# Side-chain substitutions in a minibinder against a bacterial HIT domain protein

The target is a bacterial HIT domain-containing protein, modelled with this sequence: MSKELDAFRSAFRLDELTVYESERWILSVRPAQITLGSMVLSSKLGHETFAELDSQDSEEMGTMLAEAEHVAKELFGAVRINAVCLMMKDPIVHFHVLPRYEYTKDAFGRPWVDADWPGPPNFGGEVVKDEIILAELVGVIRSELSEKSSSEE

The starting design is a helical minibinder of 75 residues: SRPTREEAEEILAEAKALARENREAFAGSPEAIKLLADILDYVFRNDPDDPEFLAELRRKVEELRAIFEEERRRR

Modelled complex:
């Protein structure tokens, strides 16, 4: 594992925040919740450029974004997801997957307001970092994705 | 069944309250965070008619409690 991939996994706390994996991608709960259910989709092999993504990476990227969309819509009632790839100081290919909402959502003992909708998400605004809420998000998202797989049998 | 599901919800509330009462230790413990997530996943995925359901759920909550007791002794 490269030093960059190791640093990425530590910064995004993939050991405790991962909710689903494919062969090439990891879907996890974002440590700082911009919107309710903010997630991260990241390269499992630690690719640092889009040119390194082979056909399997590309196919799974679409499938994994669809899984994240399913969660956002079915579990949290989002109207849409925004998948944002910035790769600033973290060079590993990753997307911030941010569910978007028209109305206040009540979840996990608090209100969630997507004040910037329908404008772009505000990465510099207030975020939710409550560790109990993060654990709750991991548990319910992981369960939803497992239940979906069982239903498709 | 309904009584089993109701009891599971009470045990889950206890687990979350335990994490709240130990907020600093919880936030500093990836092990505790993973365990609370596992407890939640377990409650939502498992059949309440499984005879092991409540016993396993209680065992997971006791494991969480043990983490906080150990952290108190070390700090």
């Amino acid at each position: 594992m490269s030093k960059e991939l190791d640093a990425f996994r530590s910064a995004f706390r993939l050991d405790e925040l991962t909710v689903y994996e494919s062969e090439r991608w990891i879907l996890s709960v974002r440590p700082a919740q911009i919107t309710l259910g903010s997630m991260v989709l990241s390269s499992k092999l630690g690719h640092e450029t889009f040119a390194e993504l082979d056909s399997q990476d590309s196919e799974e990227m679409g499938t994994m974004l669809a899984e994240a969309e399913h969660v956002a819509k079915e579990l949290f009632g989002a109207v849409r997801i925004n998948a944002v790839c910035l790769m600033m100081k973290d060079p590993i290919v990753h997307f911030h997957v941010l569910p978007r909402y028209e109305y206040t959502k009540d979840a996990f003992g608090r209100p969630w307001v997507d004040a910037d909708w329908p404008g772009p998400p505000n990465f510099g605004g207030e975020v939710v970092k409550d560790e109990i809420i993060l654990a709750e998000l991991v548990g319910v998202i992981r369960s939803e994705l497992s239940e979906k797989s069982s239903s498709e049998e | 069944s309904r009584p089993t599901r109701e009891e599971a919800e009470e045990i889950l509330a206890e687990a979350k309250a335990l994490a709240r009462e130990n907020r600093e230790a919880f936030a500093g413990s990836p092990e505790a965070i993973k365990l609370l997530a596992d407890i939640l996943d377990y409650v939502f995925r498992n059949d309440p008619d499984d005879p092991e359901f409540l016993a396993e759920l209680r065992r997971k909550v006791e494991e969480l409690r043990a983490i906080f007791e150990e952290e108190r002794r070390r700090r």

The site consists mainly of a target helix running through Glu131, Ile132, Ala135, Glu136, Val138, Val140 and Ser143, together with the preceding loop residue Asp130 and with Glu16 from another helix. The binder's first two helices meet the Ile132 end of this surface, while its third lies along it. Every structure and outcome described here comes from prediction, with no experimental measurement behind it. Each step compares one binder substitution with the parent sequence, meaning the best design up to that point.

## Step 1: Phe44Arg

Phe44Arg, in the binder's third helix, is predicted to be strongly deleterious. The phenylalanine rests against target Val140, whereas the arginine variant cannot be placed reliably on the target. A charged group is probably a poor partner for this nonpolar spot, and the starting design remains the parent sequence.

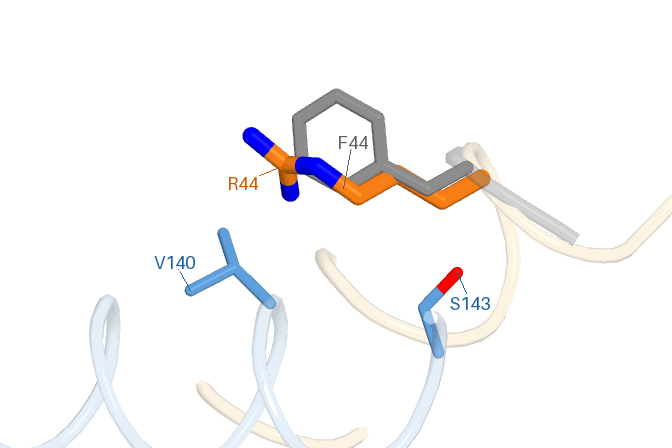
Phe44Arg beside target Val140 and Ser143, with the old side chain in gray, the new one in orange and target residues in blue. Each close-up shows one of several predicted models, with close polar atoms joined by dashes; the text goes by what most predictions agree on, which may be fewer bonds.

## Step 2: Arg20Glu

The calculation favors Arg20Glu, in the first helix. Both side chains touch target Ile132, but two contacts appear elsewhere: binder Arg23 reaches target Ile132, and binder Leu40 meets target Gly139. A glutamate between the binder's positive Lys16 and Arg23 may relieve repulsion and help settle this face. Glu20 is carried forward.

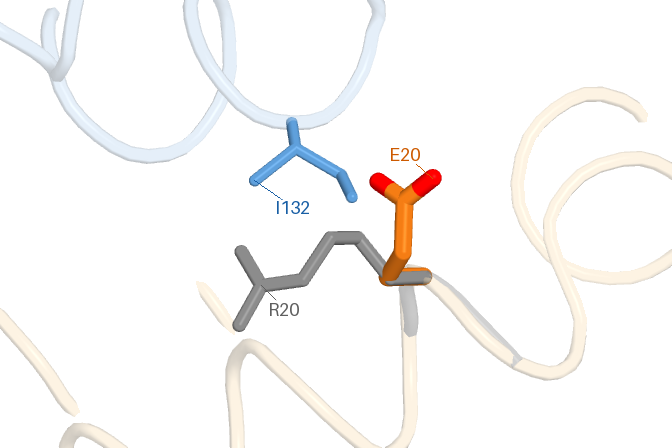
Arg20Glu shown with target Ile132.

## Step 3: Arg23Trp

In the second helix, Arg23Trp is strongly disfavored. Arginine pairs its charged tip with target Asp130 and also lies against target Ile132; with tryptophan, no dependable binding arrangement emerges. The rigid indole cannot form the salt bridge and may also be too bulky, so Arg23 stays.

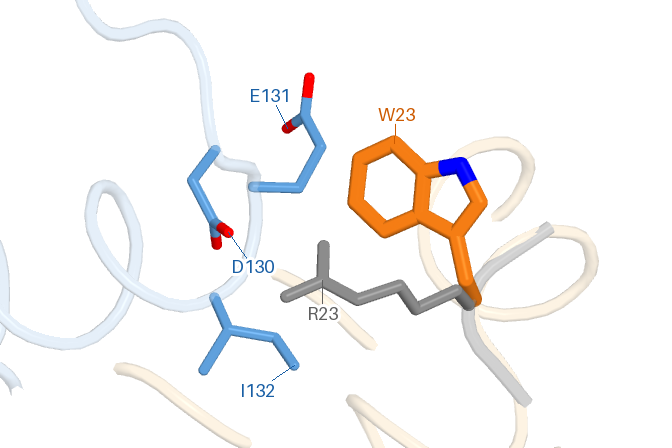
Arg23Trp, with the variant superimposed on the parent's pose, near target Asp130, Glu131 and Ile132.

## Step 4: Leu40Arg

Leu40Arg, in the third helix, has a large deleterious effect in the prediction and is discarded. Leucine contacts target Glu136 and Gly139. Arginine keeps both, adds target Val140 and forms a salt bridge with Glu136. Meanwhile, binder Phe44 gains target Ser143 and binder Arg23 loses target Ile132. The cost of fitting a long, charged side chain between helices plausibly outweighs the added contacts.

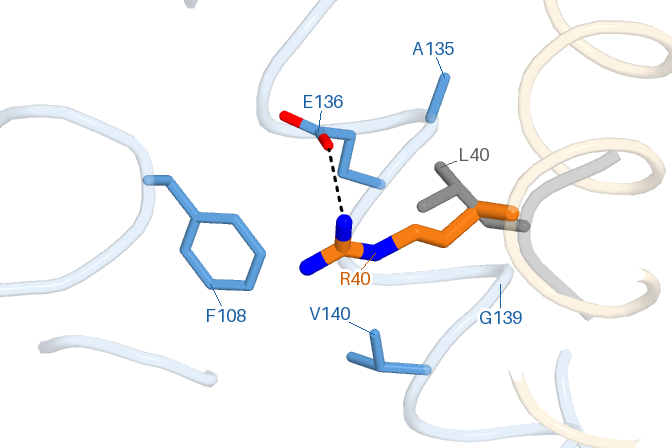
Leu40Arg among target Phe108, Ala135, Glu136, Gly139 and Val140.

## Step 5: Glu71Leu

Glu71Leu is predicted to be neutral. Neither side chain at this fourth-helix position keeps any persistent contact with the target, which likely explains the indifference. A salt bridge between binder Asp38 and target Arg142 disappears without evident cost. The parent sequence is unchanged.

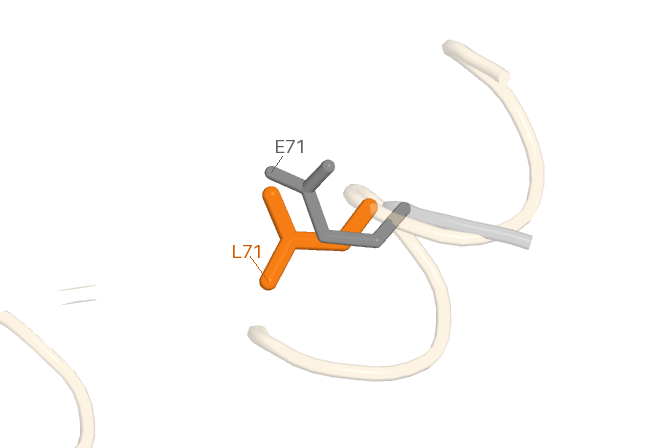
Glu71Leu, with no target residue near enough to be drawn.

## Step 6: Arg45Met

The calculation strongly disfavors Arg45Met, in the third helix. Methionine touches target Ser143 and Ser146 as arginine does, and binder Phe44 gains a contact with Ser143. However, binder Leu40 and Asp41 both lose target Gly139, and Asp41 also loses target Ser143. A nonpolar side chain facing the serines may disturb how the helix sits. Arg45 is retained.

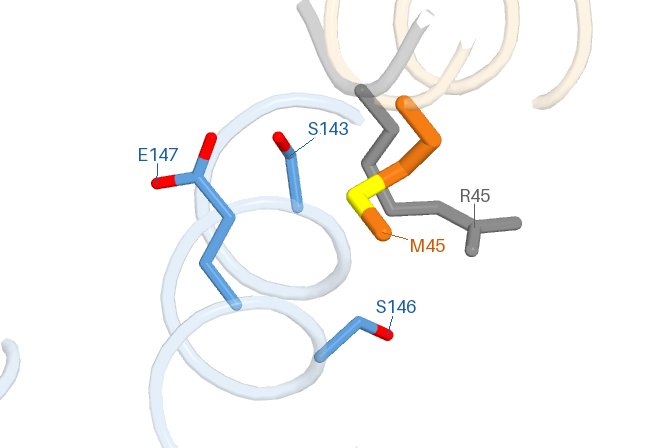
Arg45Met alongside target Ser143, Ser146 and Glu147.

## Step 7: Leu40Val

Leu40Val is predicted to be beneficial. Although smaller than leucine, valine preserves the contacts with target Glu136 and Gly139 and adds target Val140. Further along, binder Arg45 gives up its packing against target Ser143 and gains a hydrogen bond to target Ser146.

Arginine at position 40 reaches the same target residues with the opposite result, so touching Val140 cannot be the whole explanation. A compact, nonpolar side chain probably fits better over the flat surface that a glycine leaves on a helix. The parent sequence now carries Arg20Glu + Leu40Val.

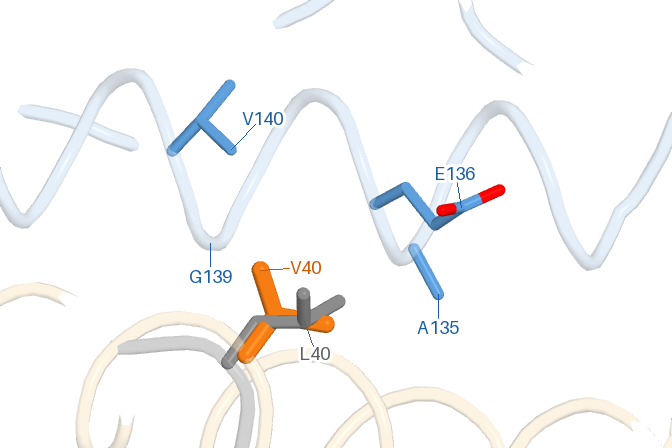
Leu40Val opposite target Ala135, Glu136, Gly139 and Val140.

## Step 8: Phe26Asn

Phe26Asn, in the second helix, is disfavored by a wide margin. The aromatic ring covers target Glu131 and Ile132, which the small, polar asparagine only grazes. Other contacts shift: binder Ile33 replaces Pro30 against target Glu16, and binder Leu36 reaches target Ile132. These apparently cannot make up for the lost hydrophobic surface, and Phe26 is kept.

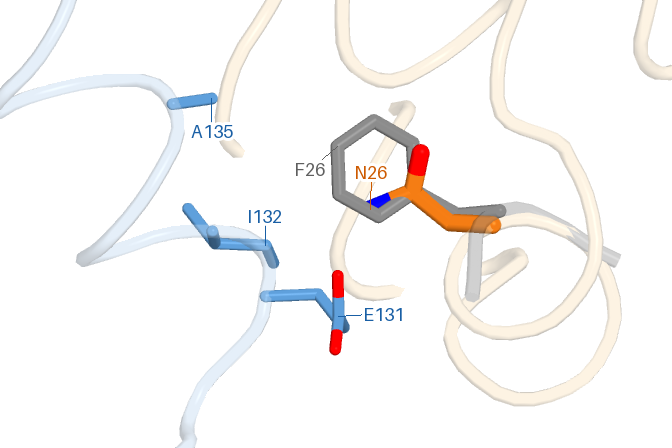
Phe26Asn with target Glu131, Ile132 and Ala135.

## Step 9: Ala19Leu

The first-helix substitution Ala19Leu is predicted to be deleterious and is not adopted. Alanine and leucine both contact target Ile132, and binder Leu36 joins them in the variant. The contacts alone do not explain the result, though a larger side chain may crowd an already well-surrounded isoleucine.

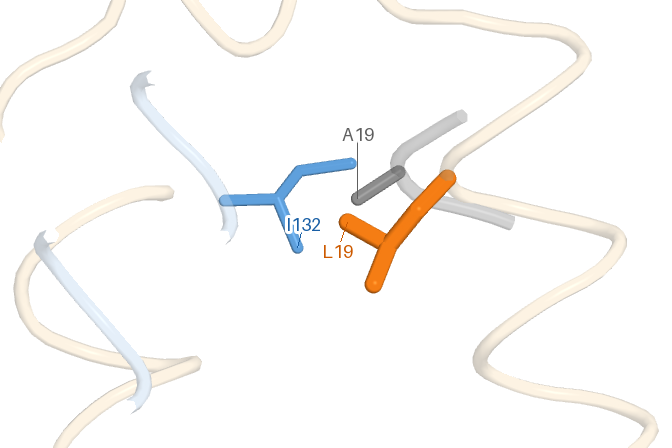
Ala19Leu next to target Ile132.

## Step 10: Arg45Lys

Arg45Lys is neutral in the calculation, leaving the parent sequence as it is. Arginine's hydrogen bond to target Ser146 gives way to marginal lysine contacts with target Ser143 and Ser146, so that bond appears dispensable. Set beside the methionine result, obtained before Leu40Val, this suggests that positive charge or polarity matters more here than a particular contact.

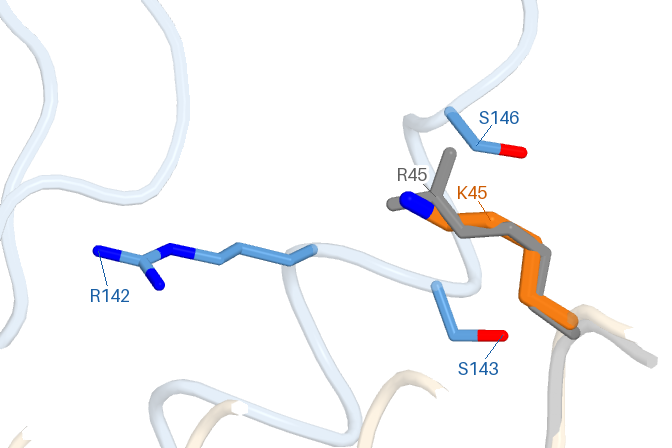
Arg45Lys near target Arg142, Ser143 and Ser146.

## Step 11: Phe44Ala

The calculation neither favors nor disfavors Phe44Ala. The ring's contact with target Val140 is lost, alanine merely brushes target Ser143, and binder Lys34 no longer packs against target Asp15. Phe44 stays, but seems unnecessary in this parent sequence. The earlier arginine penalty therefore more likely reflects the long, charged side chain introduced than the ring removed, although the two steps have different parents.

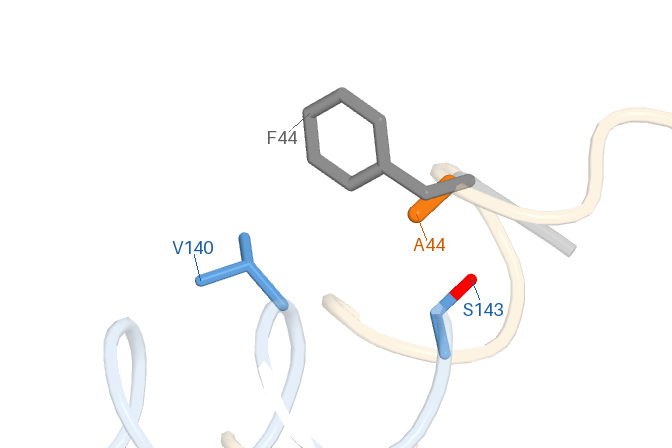
Phe44Ala shown with target Val140 and Ser143.

## Step 12: Phe26Ile

Phe26Ile is predicted to be deleterious. Isoleucine maintains the phenylalanine's contact with target Ile132 but not that with Glu131, and binder Lys34 again loses its packing against target Asp15. The penalty is milder than with asparagine, suggesting that hydrophobicity supplies part of what this position needs and the ring's breadth supplies more. Phenylalanine remains in place.

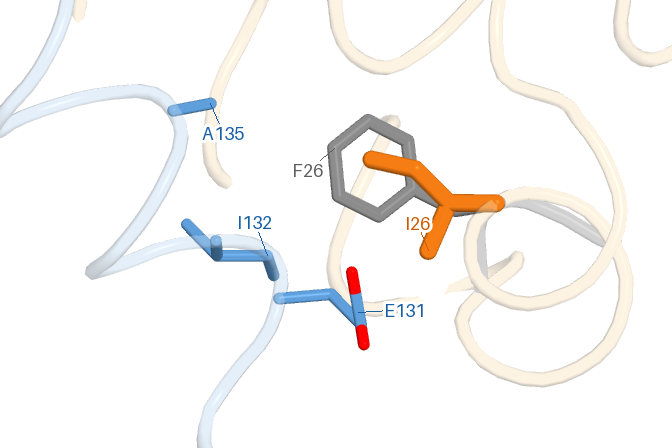
Phe26Ile facing target Glu131, Ile132 and Ala135.

## Step 13: Asp41Glu

In the third helix, Asp41Glu has a neutral predicted effect. Aspartate lies against target Gly139 and Ser143 and hydrogen-bonds to the serine's backbone. The longer glutamate lacks that bond but touches both residues and target Arg142, while binder Leu36 and Arg45 gain packing against target Ile132 and Ser146, respectively. The gains and the loss may offset each other, and Asp41 is retained.

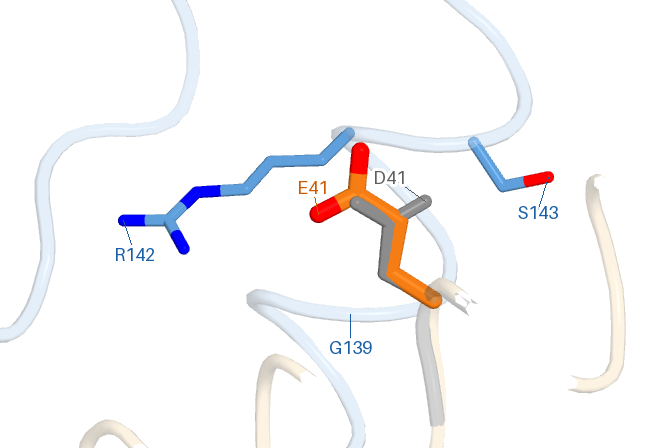
Asp41Glu beside target Gly139, Arg142 and Ser143.

## Step 14: Ala37Asp

Ala37Asp, also in the third helix, is strongly disfavored by the calculation. The alanine methyl group nestles against target Ala135 and Val138, whereas the aspartate variant yields no trustworthy model of the complex. A carboxylate would probably have to shed water to enter this tight, nonpolar space. The parent sequence keeps Ala37.

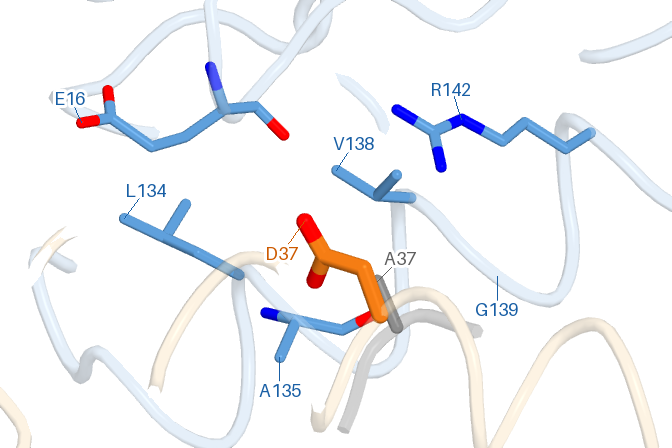
Ala37Asp among target Glu16, Leu134, Ala135, Val138, Gly139 and Arg142.

## Step 15: Lys16Arg

Lys16Arg, in the binder's first helix, is predicted to be neutral. Both residues lie against target Glu136 and form a salt bridge with it, so either long, positive side chain appears adequate. The lysine stays.

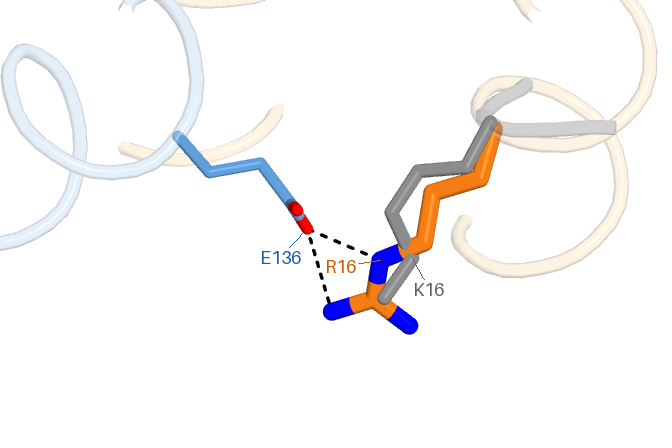
Lys16Arg with target Glu136.

## Step 16: Ala27Gly

The second-helix substitution Ala27Gly comes out neutral and is not carried forward. Alanine's contact with target Glu131 nearly vanishes with the methyl group, while binder Ile33 gains one with target Glu16. The methyl group seems to contribute little, or its loss is readily compensated.

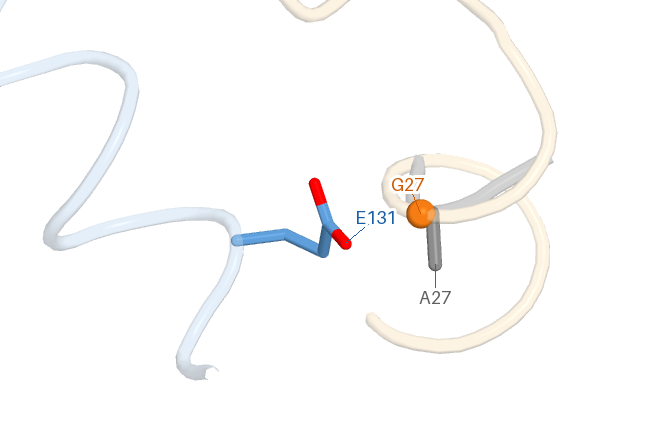
Ala27Gly next to target Glu131.

## Arg20Glu + Leu40Val and the preferences of the site

The best design overall, strongly favored by the calculation over the starting design, is Arg20Glu + Leu40Val: SRPTREEAEEILAEAKALAEENREAFAGSPEAIKLLADIVDYVFRNDPDDPEFLAELRRKVEELRAIFEEERRRR

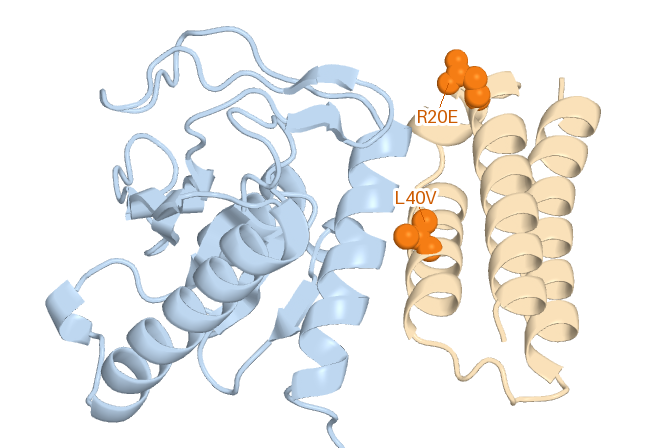
The whole final complex, with the target in pale blue, the binder in pale orange and the side chains introduced by Arg20Glu + Leu40Val as orange spheres.

In this confidently predicted interface, binder Ala19, Arg23 and Phe26 enclose target Ile132. The predictions favor a small residue at 19, a broad aromatic ring at 26 and an arginine at 23 that also pairs with target Asp130. They prefer glutamate to arginine at binder position 20, probably for an indirect reason, since it is not among the final contacts.

Along the binder's third helix, the predictions favor compact, nonpolar side chains: alanine at 37 against target Ala135 and Val138, and valine at 40 over target Gly139. Around these, charged positions accept conservative exchanges. Lysine or arginine serves at binder position 16, opposite target Glu136, and at 45, near target Ser146; aspartate or glutamate serves at 41. Binder Lys34 and Asp38 form salt bridges with target Asp15 and Arg142, respectively, but neither is tested directly. Binder positions 27 and 44 each tolerate a smaller residue.

The changes to avoid in the binder, according to the predictions, are aspartate at 37, arginine at 40 or 44, added bulk at 19, tryptophan at 23, loss of the ring at 26 and methionine at 45. Overall, they favor nonpolar side chains sized closely to the target helix, with charged residues along its flanks.